How can a small protein hold a helix whose face mixes greasy side chains with polar and charged ones? Nonpolar groups gain from being buried, but only if the shapes match, while charged groups give up water reluctantly and usually need a partner in return. That is the problem posed by this target, a bacterial thioredoxin-like fold domain-containing protein, and the design that faces it is a 73-residue helical minibinder. All structures and binding effects described here are computed, and none has been measured.

The target sequence is: MQFIVYTRRGDSHGATIAGLIRALLSSRMVAGHVQLIDDPDLLRMNYISNVPTVMLDGSYISSGYVPTRSELETAIDRRQQALALSRSVFENTGDSRRWRR

The starting binder is: SLSREERFEAAIAEIAKVFPDYREIFRNHPRAKEIFITLLERARTPEDQVRAISGMFDMVDAIRRGSFSGANQ

Computed backbone of the complex, before any changes:
């Protein structure tokens, strides 16, 4: 899983958020990485008008505020649950030969 | 070959193994069930499949908070 933290130069919130995410990934033994972006051109190209903005695998976690530890934990858990359950569901529903009953 | 209802029943059977309450939740919220069936039908890639499950989680969360309305969604 990939996090992106959008920030501005001189704003310490971005580094703080990135550090917390890395600690959470490590403590949960979850494979992932955090990219910190403070380049004004990249912010503009990605339509980021508020900082900090935190994304996980293309979905927003927060925009214009520092997410709580609980919000980050929930996002990680929900991404993991969705990955695991989608395999089970689509192995058994994406093919009519496996229809139950 | 697979009807919309058959697709849903196969999906909810797998979901209920992990989240037993979801079967009753969808029985009581037919609008949420219809949205989920649509997500299942449109899921073409592995990432679409993951997002269909994530969308289901969001709907159930909204239902539990009382912020999902079958009449208003």
């Amino acid at each position: 899983m990939q996090f992106i933290v959008y920030t501005r130069r001189g704003d310490s919130h971005g580094a703080t958020i990135a550090g917390l995410i890395r600690a959470l990934l490590s403590s949960r033994m979850v494979a992932g990485h955090v990219q910190l972006i403070d380049d004004p051109d990249l912010l503009r190209m990605n339509y980021i008008s508020n900082v900090p903005t935190v994304m996980l695998d293309g979905s927003y976690i927060s925009s214009g505020y520092v997410p709580t530890r609980s919000e980050l934990e929930t996002a990680i858990d929900r991404r993991q649950q969705a990955l695991a359950l989608s395999r089970s569901v689509f192995e058994n529903t994406g093919d009519s030969r496996r229809w139950r009953r | 070959s697979l009807s919309r209802e058959e697709r849903f029943e196969a999906a909810i059977a797998e979901i209920a193994k992990v989240f037993p309450d979801y079967r009753e939740i969808f029985r009581n919220h037919p609008r949420a069930k219809e949205i989920f069936i649509t997500l299942l039908e449109r899921a073409r890639t592995p990432e679409d499949q993951v997002r269909a499950i994530s969308g289901m989680f969001d709907m159930v969360d909204a239902i539990r908070r009382g912020s999902f309305s079958g009449a208003n969604q």

In the starting model, the binder's first and fourth helices lie against the target helix running from R78 to T93. Binder I15, F19, V50, I53 and F57 supply much of the nonpolar contact, while binder E47 and D61 form salt bridges with target R79 and R78, respectively. Each candidate makes several edits to the incumbent, the best binder so far, and is judged against it.

Were the binder to take on E9D, A10G, L40Y and I53L, the predicted result would be a large loss of binding. The candidate has no reliable placement on the target, so only the old contacts can guide us. Binder I53 lies against target A82, L85, S86 and V89, and L40 against target F90. Reshaping both may spoil the fit, and glycine may loosen the first helix.

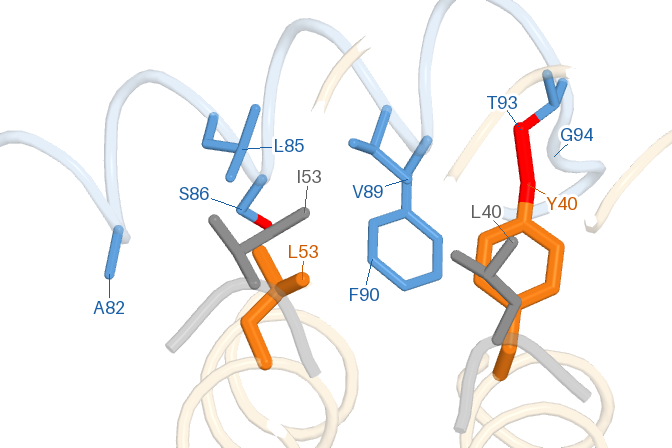
Binder edits I53L and L40Y near target L85, V89 and F90, with old side chains gray, new ones orange and target residues blue. Each close-up shows one of several predicted models, with close polar atoms joined by dashes; a bond that most other predictions lack is treated as absent in the text.

The L2K, A11S, E14R and V50L substitutions sharply reduce predicted affinity, leaving the binding mode uncertain. In the incumbent, E14 hydrogen-bonds to target S88 and touches V89 and N92. Arginine reverses its charge, while leucine adds bulk where binder V50 meets target A82 and L83. Either could be costly.

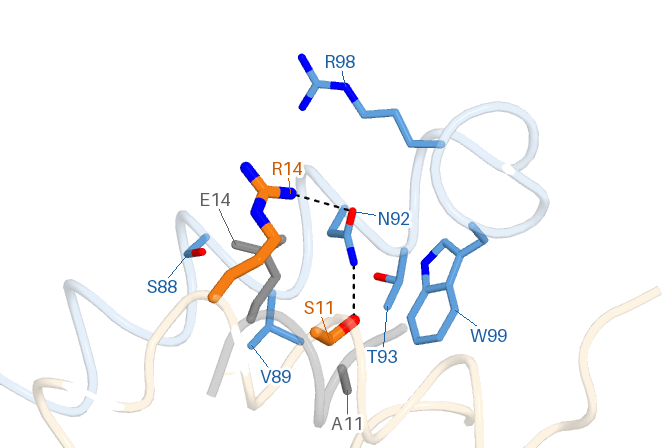
Binder edits E14R and A11S near target S88, V89 and N92.

Against the target, the variant with L2N, L40M, F57V and D61L is predicted to perform far worse than the incumbent. No dependable complex emerges. Binder F57 covers target R78, Q81 and A82, and D61 pairs with that same arginine. Shrinking the ring and removing the acid plausibly weakens this end of the interface twice over.

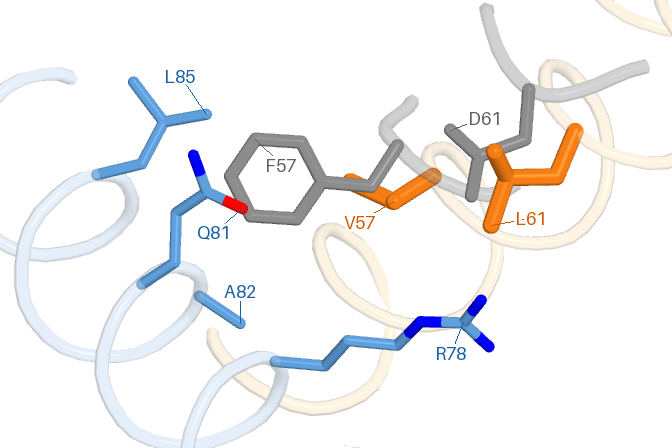
Binder edits F57V and D61L near target R78, Q81 and A82.

With E6W, F19M, R23Y and A52Y, the modelled result is a severe loss of binding, with no settled pose. Binder F19 rests on target L85, whereas the other edited positions have little or no target contact. Replacing that ring or crowding A52 with tyrosine might hurt, but the contacts offer no clear cause.

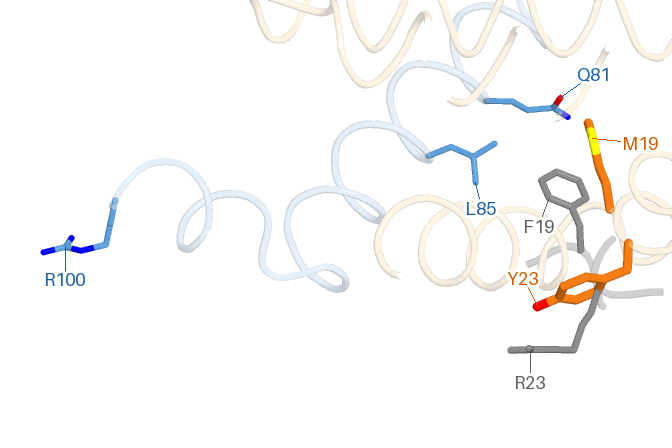
Binder edits F19M and R23Y with target Q81, L85 and R100.

The A11F, A43G, E47W and D61V substitutions greatly lower computed affinity. Although the new arrangement is unresolved, the chemistry is easy to read: without E47 and D61, the binder loses the acids that pair with target R79 and R78. Glycine also removes the methyl group that binder A43 sets against target F90.

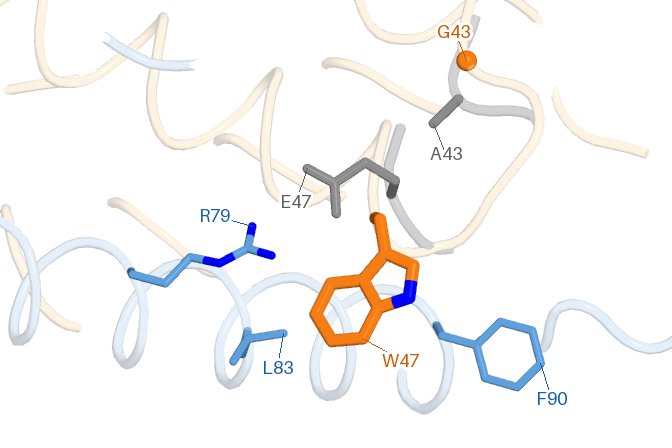
Binder edits E47W and A43G near target R79, L83 and F90.

The candidate carrying A10N, V18L and I53S is expected to bind far worse than the incumbent, and cannot be placed with confidence. Serine is small and polar, so it probably cannot cover target L85 and V89 as binder I53 does. Asparagine, a poor helix former, also replaces the alanine beside target T93.

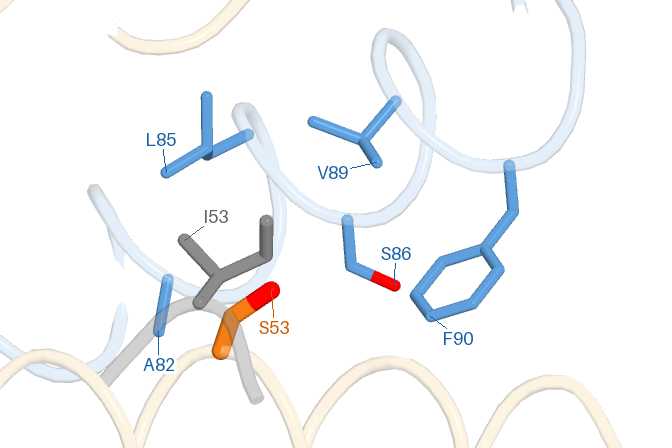
Binder edit I53S near target A82, L85, S86 and V89.

Were the binder to adopt E6A, E47K and F57W, predicted binding would fall steeply. Lysine puts a positive charge where the incumbent offers target R79 a negative one, and tryptophan needs more room than phenylalanine beside target Q81 and A82. Without a trustworthy pose, repulsion and crowding both remain conjectures.

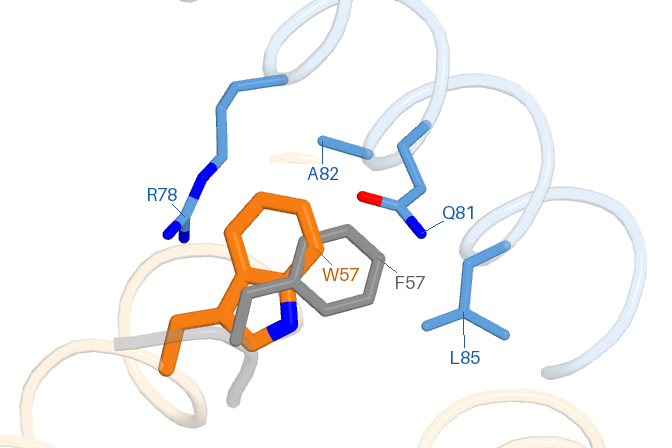
Binder edit F57W near target R78, Q81 and A82.

Together, E14W, I53F, S54M and F57E cut modelled affinity drastically and yield no credible complex. Binder position 14 loses the carboxylate that hydrogen-bonds to target S88, and positions 53 and 54 both grow beside target A82. Glutamate at 57 might seem a match for target R78, but it sacrifices a broad nonpolar surface.

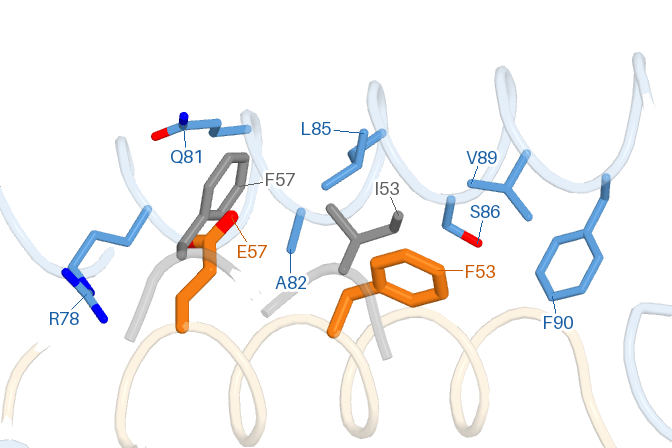
Binder edits I53F and F57E near target R78, A82, L85 and V89.

The E6R, A10V, M56R and F57L variant falls far behind the incumbent in predicted binding, and its position on the target is uncertain. Binder M56 only grazes target L85, but arginine would bring a charge to that greasy edge. Leucine at 57 may also cover less than the ring it replaces.

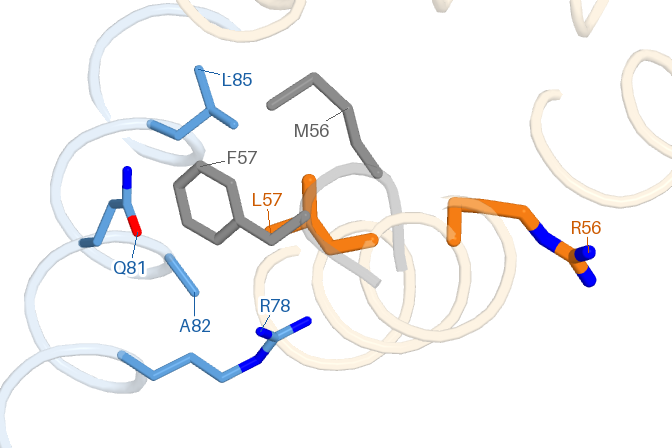
Binder edits F57L and M56R near target Q81, A82 and L85.

Introducing I15M, R23Q and Q49L brings a large predicted loss of binding, again without a reliable pose. Binder I15 touches target L85 and V89, and Q49 touches F90. Methionine and leucine are reasonable partners for such nonpolar residues, so the old contacts do not explain this result.

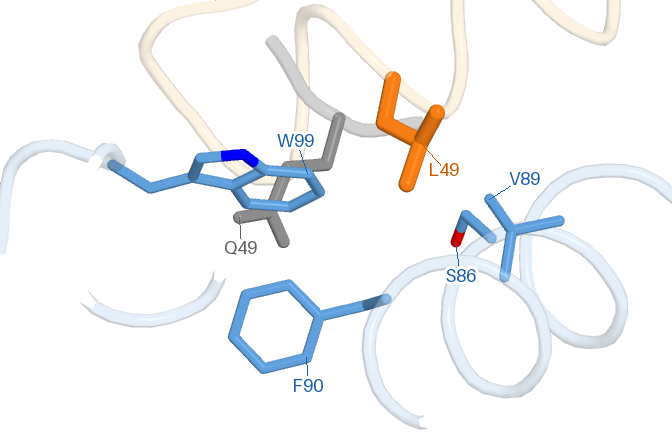
Binder edit Q49L near target S86, V89, F90 and W99.

The Q49N, R51I and F57N substitutions strongly reduce expected affinity, and the binder finds no convincing seat. Asparagine shortens the reach of binder position 49 toward target F90, and at 57 it exchanges an aromatic ring for a small amide. Both changes could leave target surface uncovered.

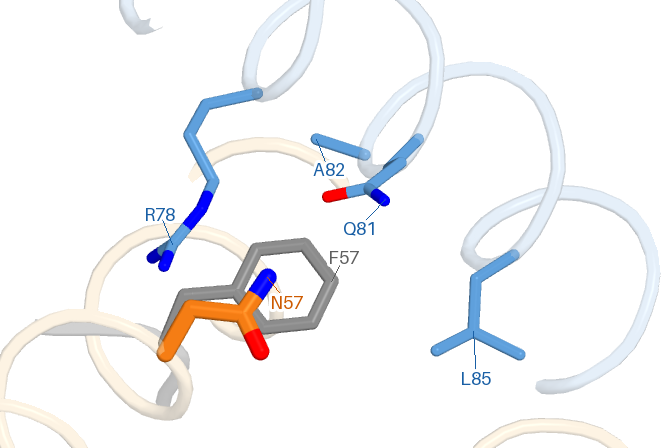
Binder edit F57N, laid onto the incumbent's pose, near target R78, Q81 and A82.

Against the target, the I15L, V18A, Q49M and S54A variant is computed to fare far worse than the incumbent. These are mild edits at binder positions near target L85, F90 and A82, yet no firm pose survives. The contacts point to no particular culprit.

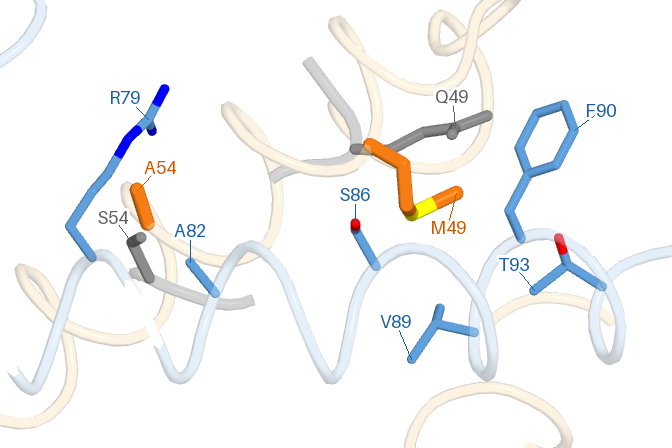
Binder edits Q49M and S54A near target A82, S86 and F90.

Were the binder to take on S1T, E6Y, Q49T and I53F, the prediction would be a loss of binding. Binder F53 keeps isoleucine's target neighbors, but the pose moves, and T49 only brushes target S86, F90 and W99. Binder F19 trades target L85 for Q81, I15 leaves V89, and L40 leaves F90. The new arrangement seems to give up more nonpolar contact than it recovers.

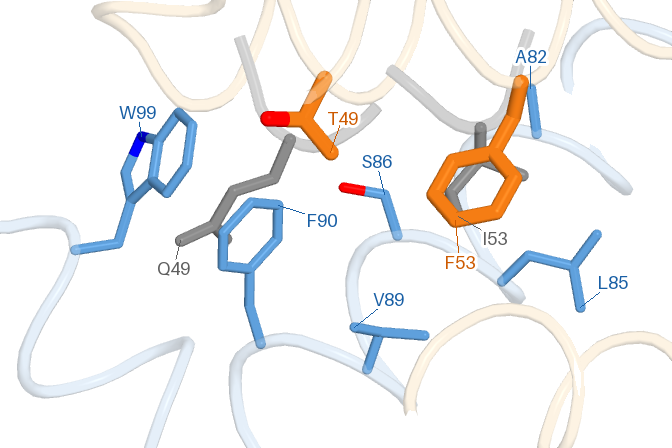
Binder edits I53F and Q49T near target L85, S86, F90 and W99.

The E14V, E47W, R51S and F57L substitutions reduce predicted affinity. Binder V14 still touches target S88, V89 and N92, but without the hydrogen bond. Binder W47 lies against target D57 and R79 with no salt bridge, and L57 retains only target A82. A new backbone hydrogen bond from binder V50 to target S86 apparently cannot repay these losses.

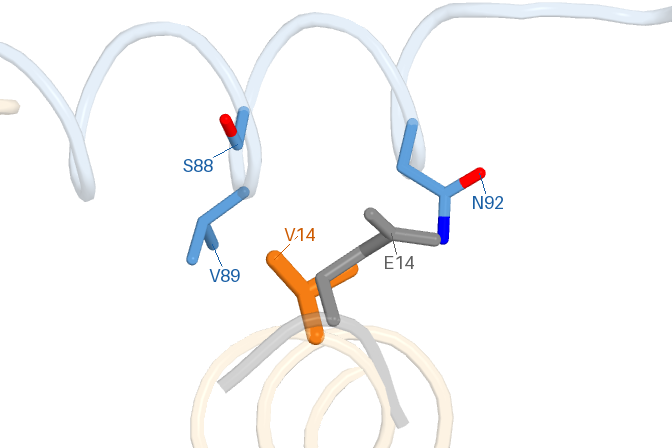
Binder edit E14V near target S88, V89 and N92.

The candidate with E6Q, E9L and V50E performs worse than the incumbent in the prediction. Binder positions 6 and 9 stay clear of the target. Binder E50 forms a salt bridge with target R79, but E47 loses its own, and position 50 no longer touches target A82. The new acid seems merely to displace an existing partner.

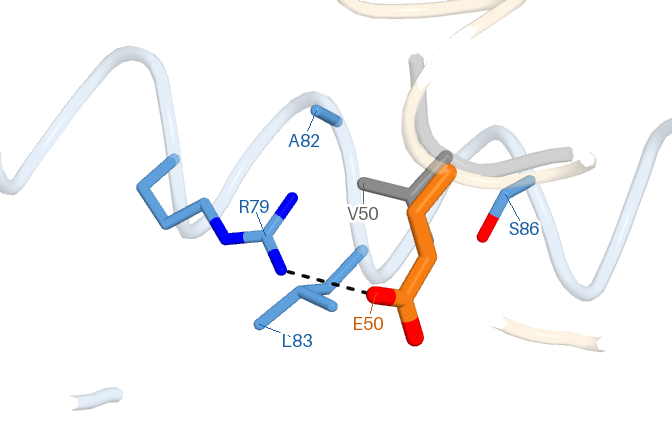
Binder edit V50E near target R79, A82 and L83.

With R51Q, I53F, S54E and A71E, the modelled result is weaker binding. Binder E54 gains a salt bridge to target R79 and contact with A82, and F53 keeps its neighbors. However, the binder shifts, pulling I15 off target V89 and both L40 and A43 off target F90. An added ion pair may be poor compensation for uncovering those side chains.

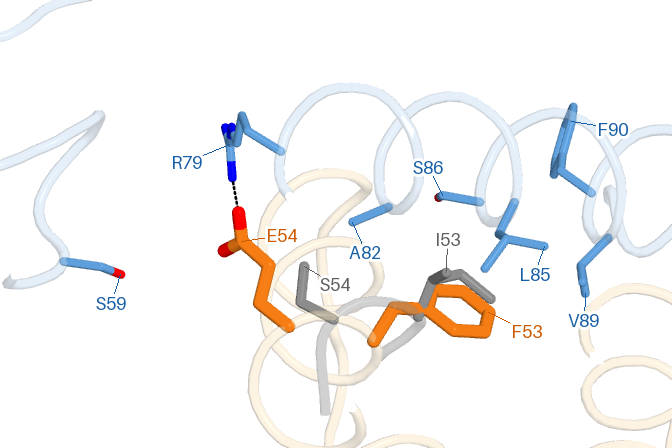
Binder edits I53F and S54E near target R79, A82, V89 and F90.

The I15V, V50L and D61Y substitutions markedly reduce computed affinity and leave the pose in doubt. Tyrosine cannot replace the salt bridge to target R78, and valine trims the binder side chain facing target L85 and V89. Both candidates with V50L have now lost heavily, hinting at limited room beside target A82 and L83.

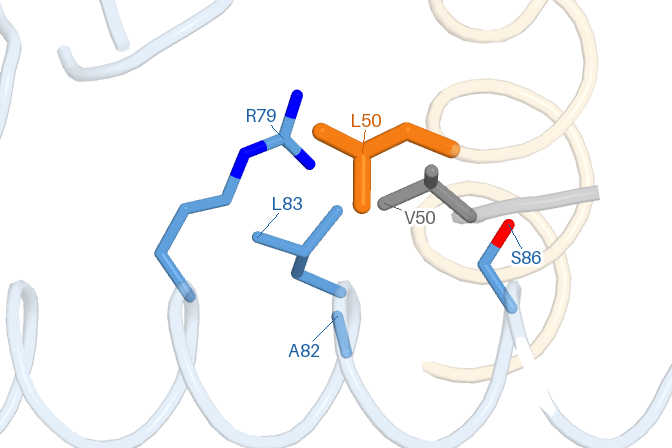
Binder edit V50L near target R79, A82 and L83.

The R44K, Q49L, V50A and I53F variant is predicted to outperform the incumbent, and replaces it with all four edits. Binder A50 and F53 keep their target neighbors as the pose shifts. Binder L49 now meets target S86 and W99, while K44, S1, L2 and R7 reach target R100, R101, R98 and W99, respectively. In exchange, binder E14 loses contact with target N92, I15 with V89, and F19 with L85.

Both Q49L and I53F appear in earlier losing candidates, so context matters. Perhaps the small alanine lets the fourth helix settle with a ring at 53, bringing leucine to the target's tryptophan, but no edit is tested alone.

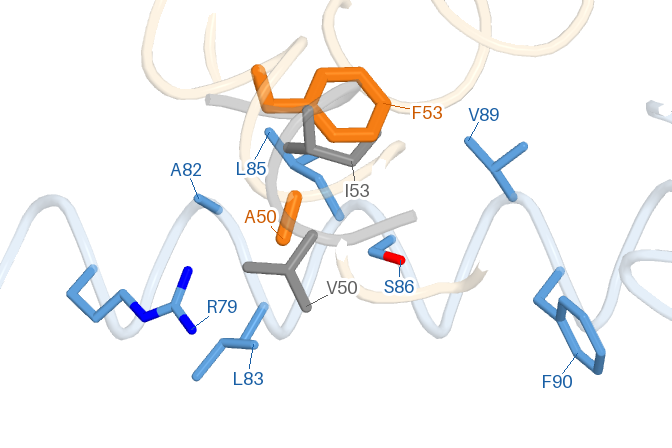
Binder edits I53F and V50A near target A82, L83, L85 and V89.

Were this new incumbent to take on A10V, I15V and S69D, the predicted result would be an improvement in binding, so these edits are kept too. Binder A10 only skims target V89 and T93, whereas V10 rests against W99. Binder V15 still touches target L85, D69 makes no lasting contact, and R51 gains a hydrogen bond to target S59. Both valine edits belonged to losing candidates built on the starting design, which suggests that the shifted pose suits them, though the credit cannot be divided.

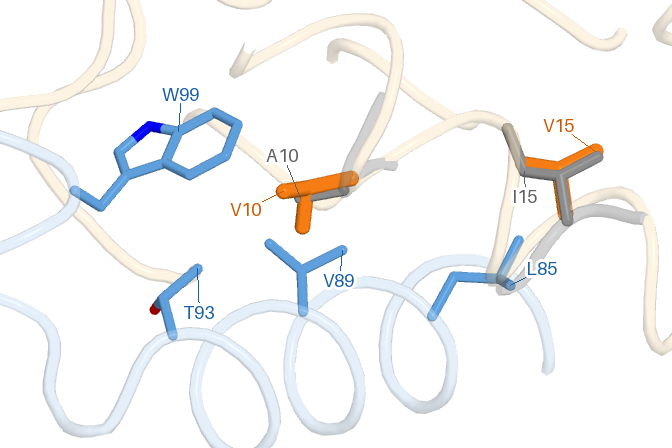
Binder edits A10V and I15V near target L85, V89 and W99.

This candidate is the best overall, with a confidently modelled interface and far better predicted binding than the start. It carries A10V, I15V, R44K, Q49L, V50A, I53F and S69D.

Its sequence is: SLSREERFEVAIAEVAKVFPDYREIFRNHPRAKEIFITLLERAKTPEDLARAFSGMFDMVDAIRRGSFDGANQ

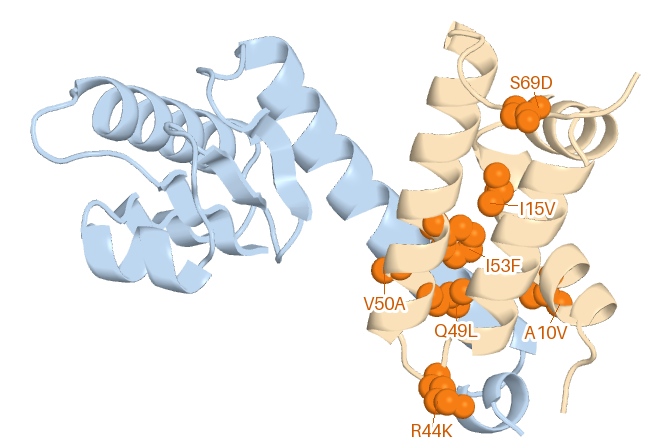
The final complex, with the target pale blue, the binder pale orange and side chains that differ from the start shown as orange spheres.

For this target, the predictions favor a nonpolar center with well-placed acids along its edge. Binder F53 covers target A82, L85, S86 and V89, with a small A50 beside target A82 and L83 and V15 against L85. Binder L49 spans target S86, V89, F90 and W99. That tryptophan is also surrounded by binder L2, R7, V10 and L40, with hydrogen bonds involving R7 and the backbone of A43. At the other end, the models favor phenylalanine at binder position 57, against target R78, Q81 and A82. They also favor keeping binder E47 and D61 for target R79 and R78, and E14, which now hydrogen-bonds to target N92.

The predictions discourage removing or reversing those acids, replacing F57, placing leucine or glutamate at binder position 50, and adding salt bridges at the expense of nonpolar contact. Since every candidate combines edits, these preferences are inferences, and they point to choosing side chains as a set, above all at binder positions 49, 50 and 53.